The target is a PadR family DNA-binding transcriptional regulator from Halobacteria. The site on it combines a helical surface with nearby strands and loops, and the binder is a nanobody.

Target sequence: MTKFLQSGRRRDLCVLLADAGELSGQQLKTRLEAHYDEHLDPKSFYGTLDALVDSGFLDVRTEGLADRYSLTDGGRRRLDEHVAWVHEHVDAE

Starting nanobody: QLQLVESGGGLVQAGGSMRLSCAASRNVADYTMGWHRQAPGKQRELVAKIFFTGIIYADSVKGRFTISRDNTKNTVYLQMNSLKVEDTAVYYCAAFDAKTDEYYWGQGTQVTVSS

A model of the two together, with the target as the first chain:
Amino acid sequence: MTKFLQSGRRRDLCVLLADAGELSGQQLKTRLEAHYDEHLDPKSFYGTLDALVDSGFLDVRTEGLADRYSLTDGGRRRLDEHVAWVHEHVDAE
Amino acid sequence: QLQLVESGGGLVQAGGSMRLSCAASRNVADYTMGWHRQAPGKQRELVAKIFFTGIIYADSVKGRFTISRDNTKNTVYLQMNSLKVEDTAVYYCAAFDAKTDEYYWGQGTQVTVSS
Repeated sequence: MTKFLQSGRRRDLCVLLADAGELSGQQLKTRLEAHYDEHLDPKSFYGTLDALVDSGFLDVRTEGLADRYSLTDGGRRRLDEHVAWVHEHVDAE
Repeated sequence: QLQLVESGGGLVQAGGSMRLSCAASRNVADYTMGWHRQAPGKQRELVAKIFFTGIIYADSVKGRFTISRDNTKNTVYLQMNSLKVEDTAVYYCAAFDAKTDEYYWGQGTQVTVSS
């Protein structure tokens, strides 16, 4: 069982990347904070990003000091499966 | 604007140690901080970087250099041990704001390692 299914935060990060394509960690944090209307602890937030990279759901592209995140094919597939499951059990508009 | 000021450079004998400091003019807790260096005739290269995701070192300095930061002083350090002549370079402090894709650079401090 992957940790993707155990955290709404992890799923929402994948949604943001599916929408944007590629974002920095800080851009992801800012967007997720806006979505939840709350502050996210930076260490916990970046630990979540690390876990998603380590699990093969995200790629990170590094250039000097810059790190940018994107969905892997596996991450996209798992997100699509989750979205399909949501539609199957919840009315979509 | 963010200003970075390096200090601690100078002349040191091979095998010796030196600590560089980089003082930021404001809070940089959300920035990726790093040290780069440029030897004569070479391109600027990353030496070490530090962020929430961890610390990365260039292979040539692993085990000899240590980057750290002090959030209460808005300061980043580079402890350099077991220095080699090949470490001779201008060392630059850098901050990267991933929100805006902007780099901020210090003016650099010369490190000269003599044999």

Residues are numbered sequentially along each chain, without an antibody numbering scheme. At the start, the nanobody's CDR2 loop rests against target Y46, while side chains from all three CDRs and the framework gather around target L65. Every structure and change in binding described here is a computational prediction, not an experimental observation. Each mutant is made from, and compared with, the best design so far, called the working design.

What happens with D101E and Y103T in CDR3? Binder D101 forms a salt bridge with target R68, and binder Y103 lies against target L65 and hydrogen-bonds to its backbone.

Prediction: The mutant ranks about the same, so the working design stays. Neither new residue holds a steady contact, the pose shifts, and binder K49 and A98 lose hydrogen bonds. The contacts do not explain why these losses cost so little.

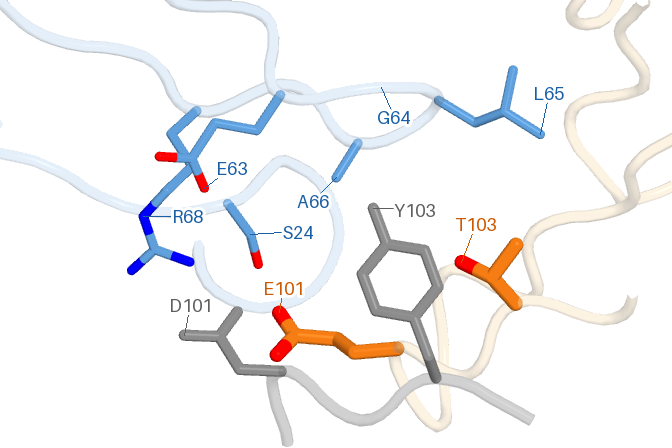
D101E and Y103T near target S24, L65 and R68, with old side chains gray, new ones orange and target residues blue. These views use one predicted model apiece and draw its polar contacts as dashes; a bond that most other predictions lack is treated as absent in the text.

How does CDR3 respond to F96T, K99Y and D101G? Binder F96 touches target L65 and A66, K99 leans on target Q26, and D101 pairs with target R68.

Prediction: This is a far poorer predicted binder, with no reliable placement on the target. Losing the aromatic ring beside target L65 is a plausible cause, though the three replacements cannot be separated.

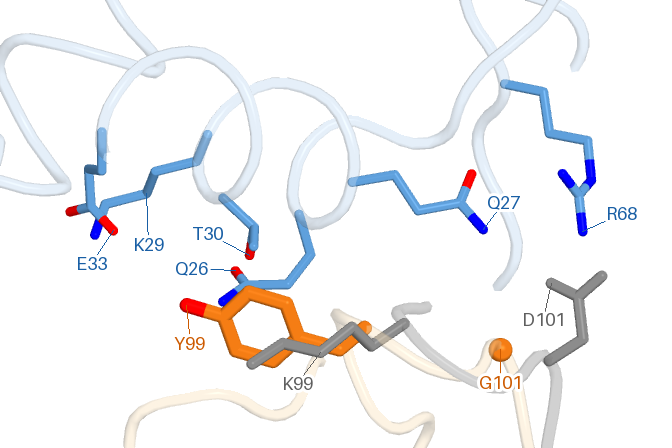
K99Y and D101G, overlaid on the earlier pose, near target Q26 and R68.

What about T53D with A98L? Binder T53 contacts target Y46, while A98 touches target Q26 and makes a backbone hydrogen bond to target S24.

Prediction: The pair ranks lower, and its pose is too uncertain to read contacts from. A carboxylate may be unwelcome against the ring of target Y46, but that replacement is not tested alone.

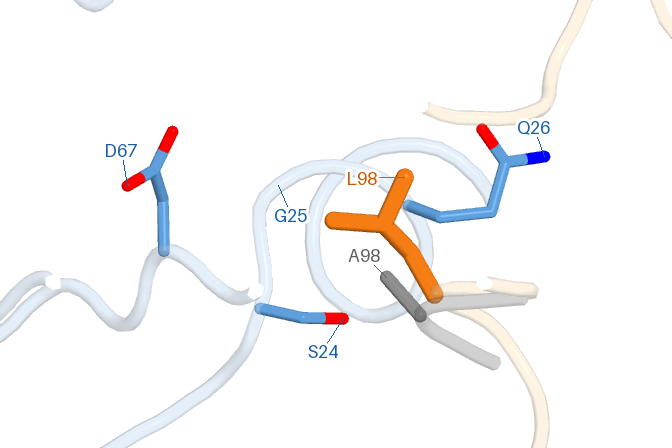
A98L, overlaid on the earlier pose, near target S24 and Q26.

Suppose two tryptophans enter, as T32W and A94W? Binder T32 in CDR1 sits against target L65, which A94 in CDR3 only grazes.

Prediction: By the score, the mutant is far inferior. No dependable pose emerges, perhaps because two bulky rings crowd the space that receives target L65.

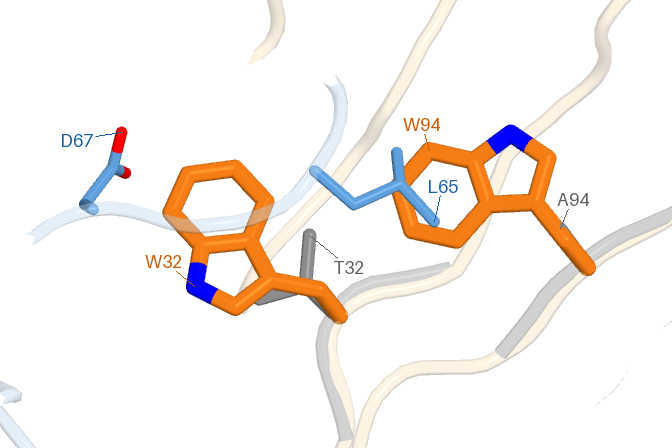
T32W and A94W, overlaid on the earlier pose, beside target L65 and D67.

What follows from D30F and Y103H? Binder D30 in CDR1 just brushes target Q26, and Y103 contacts both the side chain and the backbone of target L65.

Prediction: The result is a poorer predicted binder whose placement is uncertain. The first mutant gives up the same tyrosine without penalty, so the loss of its contacts is not a sufficient explanation.

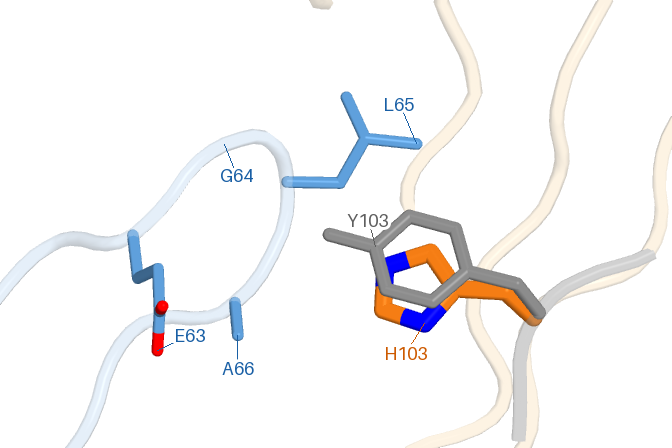
Y103H, overlaid on the earlier pose, beside target residues E63 to A66.

How do the smaller side chains of F52L and K99A fare? Binder F52 in CDR2 lies across target P42 and Y46, and K99 meets target Q26.

Prediction: This mutant ranks lower and has no trustworthy pose. Aromatic rings fit well against proline and tyrosine, so leucine may cover that patch less fully, although the lost lysine could also matter.

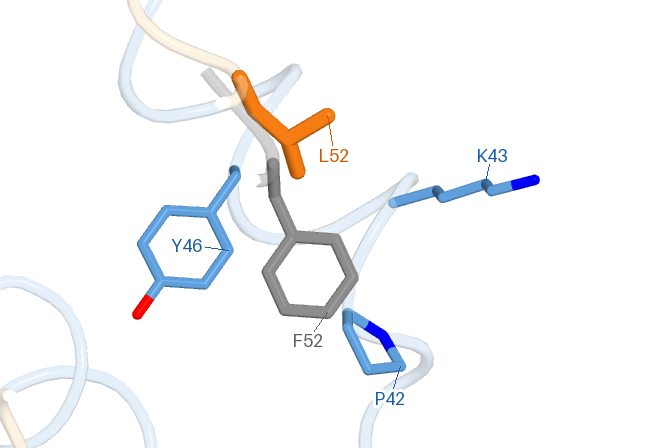
F52L beside target P42, K43 and Y46.

What do G54K and D101E do together? Binder G54 in CDR2 has no steady contact, and D101 has its salt bridge to target R68.

Prediction: The mutant is a better predicted binder, and both replacements enter the working design. Binder K54 forms a salt bridge with target D50. Binder E101 trades target R68 for a hydrogen bond to target S24, which loses its bond to the backbone of binder A98. Since D101E also appears in a mutant that gains nothing, the new charge pair is the likelier contributor, though neither replacement is isolated.

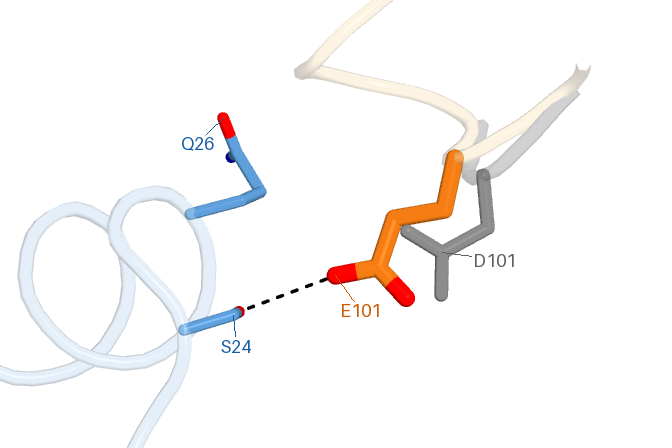
D101E near target S24 and Q26, with the earlier binder overlaid on the mutant's pose.

Where do M33I, F51I and F96Y lead? Binder M33 in CDR1 scarcely reaches target L65, F51 in CDR2 rests on target Y46, and F96 contacts target L65 and A66.

Prediction: They rank far lower, with no credible pose. One possibility is that the added hydroxyl at binder position 96 fits badly against the target loop, but either isoleucine may share the blame.

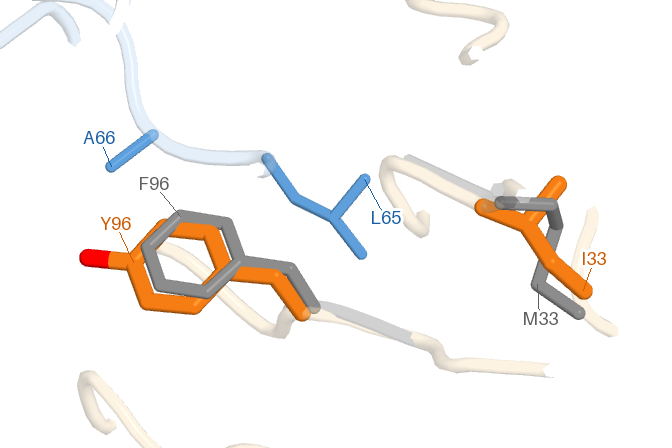
F96Y and M33I, overlaid on the earlier pose, beside target L65 and A66.

What comes of combining F51L, A98L and Y103T? Binder F51 rests on target Y46, A98 now only skims target Q26 and Y46, and Y103 touches and hydrogen-bonds to target L65.

Prediction: The combination is superior by the score, and all three replacements are carried forward. Binder L51 and L98 both sit against target Y46, T103 has no steady contact, and binder K54 gains a salt bridge with target D54. The two leucines may give the tyrosine ring better nonpolar cover. A98L and Y103T each appear earlier without a gain, so a mutant's result need not hold for each of its parts.

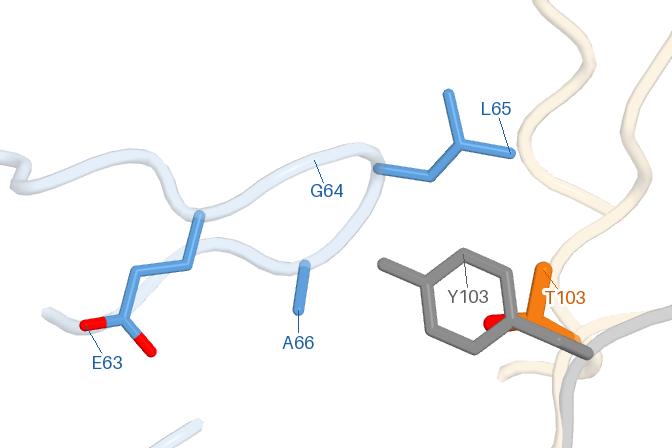
Y103T beside target E63, G64, L65 and A66.

What if L98A and T103Y restore two starting residues, alongside K99E? Binder L98 contacts target Y46, K99 hardly reaches target Q26, and T103 has no regular partner.

Prediction: The mutant ranks far lower. Binder Y103 touches target L65 again and hydrogen-bonds to the backbone of target E63 and L65, and E99 meets target Q26, but A98 only grazes target Q26 and Y46. The added hydrogen bonds apparently cannot offset the thinner cover on target Y46, the charge reversal, or both.

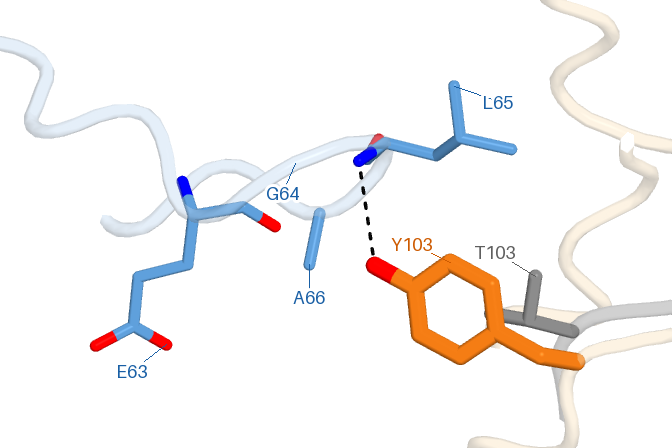
T103Y beside target residues E63 to A66.

How do T32Y and K49R compare with the working design? Both old residues touch target L65, and binder K49 in CDR2 also hydrogen-bonds to its backbone and forms a salt bridge with target D67.

Prediction: They make a far poorer predicted binder that cannot be placed reliably. Arginine keeps the positive charge, so extra bulk or altered geometry around target L65 is the likelier problem.

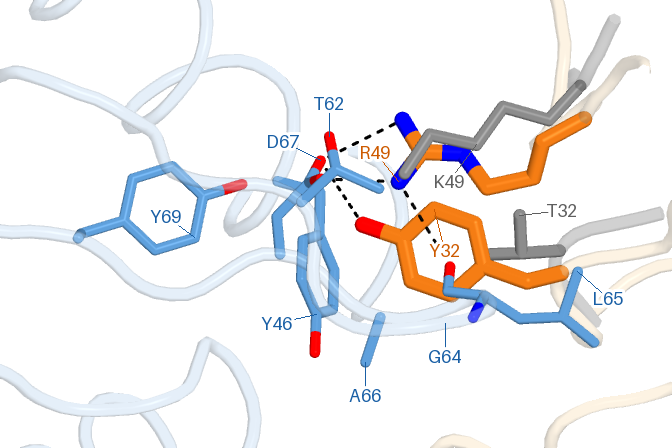
K49R and T32Y near target Y46, L65 and D67.

What is the effect of L51M and F96E? Binder L51 lies against target Y46, and F96 against target L65 and A66.

Prediction: This pair is far inferior by the score. Binder M51 still contacts target Y46, and E96 still contacts target L65. Binder E96 and K49 both gain hydrogen bonds to the backbone of target A66, while K54 switches its salt bridge from target D54 to D50. Burying a carboxylate beside a leucine probably costs more than those bonds return.

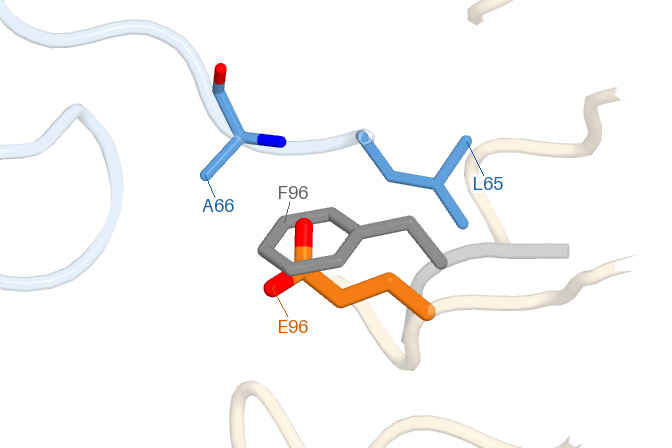
F96E beside target L65 and A66.

And T32M with K54Q? Binder T32 touches target L65, while binder K54 lies along target D50 and pairs with target D54.

Prediction: The mutant ranks lower. Binder M32 keeps the contact with target L65, and Q54 stays against target D50 but has no salt bridge. Losing a positive charge beside two aspartates is a reasonable explanation, though the larger methionine may contribute.

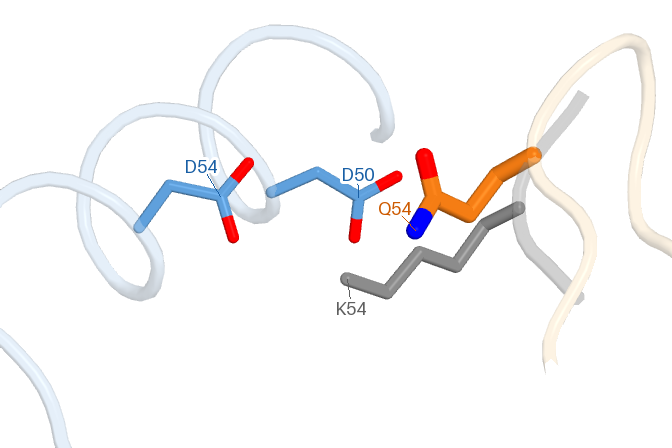
K54Q beside target D50 and D54.

What should we expect from F52Y, L98P and K99E? Binder F52 contacts target P42, K43 and Y46, L98 also meets target Y46, and K99 brushes target Q26.

Prediction: A poorer predicted binder results. Binder Y52 and E99 keep their predecessors' contacts, but P98 only skims target Q26 and Y46. Reduced cover on target Y46 may again be responsible, although K99E accompanies this loss of leucine just as it does L98A.

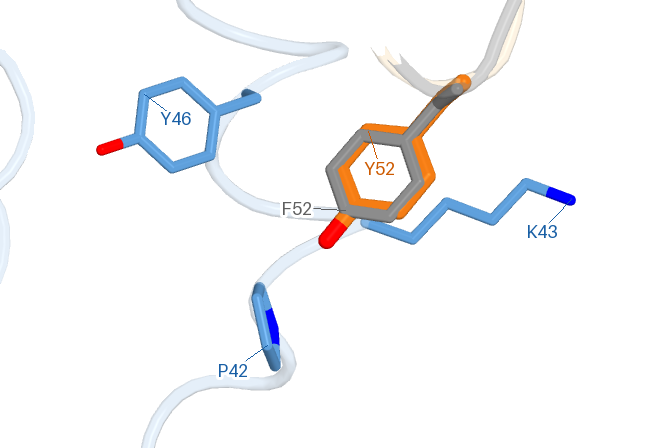
F52Y beside target P42, K43 and Y46.

How does the interface take G34V, F96V and L98W? Binder G34 in CDR1 lightly touches target L65, F96 contacts target L65 and A66, and L98 sits on target Y46.

Prediction: The mutant ranks far lower, and its pose is unresolved. The valines may reshape the pocket for target L65, and tryptophan may be too large beside target Y46.

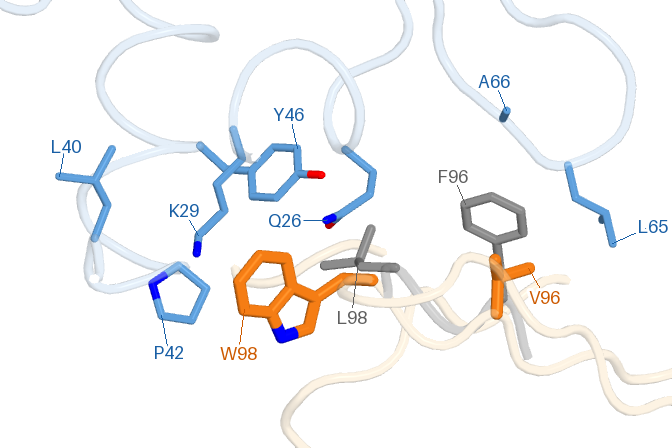
L98W and F96V near target Y46, L65 and A66.

What do D30F, K54R and F96I bring? Binder D30 now grazes target P42, K54 engages target D50 and D54, and F96 lies against target L65 and A66.

Prediction: By the score, this mutant is far inferior. Binder F30 settles against target P42, R54 forms its salt bridge with target D50 instead of D54, and I96 touches target L65 but not A66. The missing ring is a likely cause, since every mutant that replaces F96 ranks far lower, though always with other replacements present.

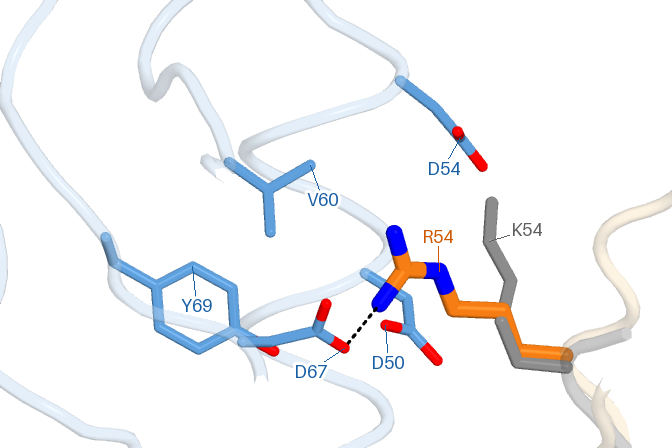
K54R near target D50, D54 and D67.

The best design overall carries F51L, G54K, A98L, D101E and Y103T. It is a far better predicted binder than the starting nanobody, and its interface is modelled with moderate confidence.

Final sequence: QLQLVESGGGLVQAGGSMRLSCAASRNVADYTMGWHRQAPGKQRELVAKILFTKIIYADSVKGRFTISRDNTKNTVYLQMNSLKVEDTAVYYCAAFDLKTEETYWGQGTQVTVSS

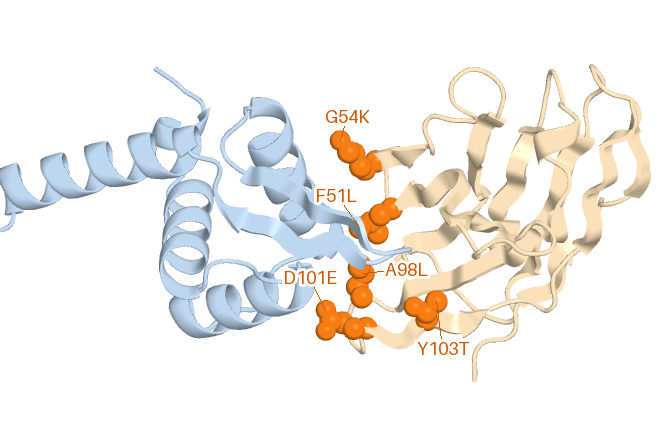
The whole final complex, with the target pale blue, the binder pale orange and side chains that differ from the start as orange spheres.

What, then, does this target want from a binder? The predictions favor a close-fitting pocket around target L65, built from binder T32, H36, K49, A94 and F96. That means phenylalanine at 96, small side chains at 32 and 94, and lysine at 49 to reach the loop backbone and target D67. Around target Y46 they favor nonpolar cover from binder L51, F52 and L98, with F52 extending to target P42 and K43. Among the polar contacts, they favor binder K54 facing target D50 and D54, and they accommodate binder E101 beside target S24 and Q26. Tyrosine at binder position 103 appears dispensable.

Because the replacements come in groups, these preferences remain inferences. The predictions argue against replacing binder F96, crowding the pocket for target L65, shrinking binder L98, removing the charge of binder K54, or placing acidic residues at binder positions 53 and 99. They also disfavor trading nonpolar packing for extra hydrogen bonds.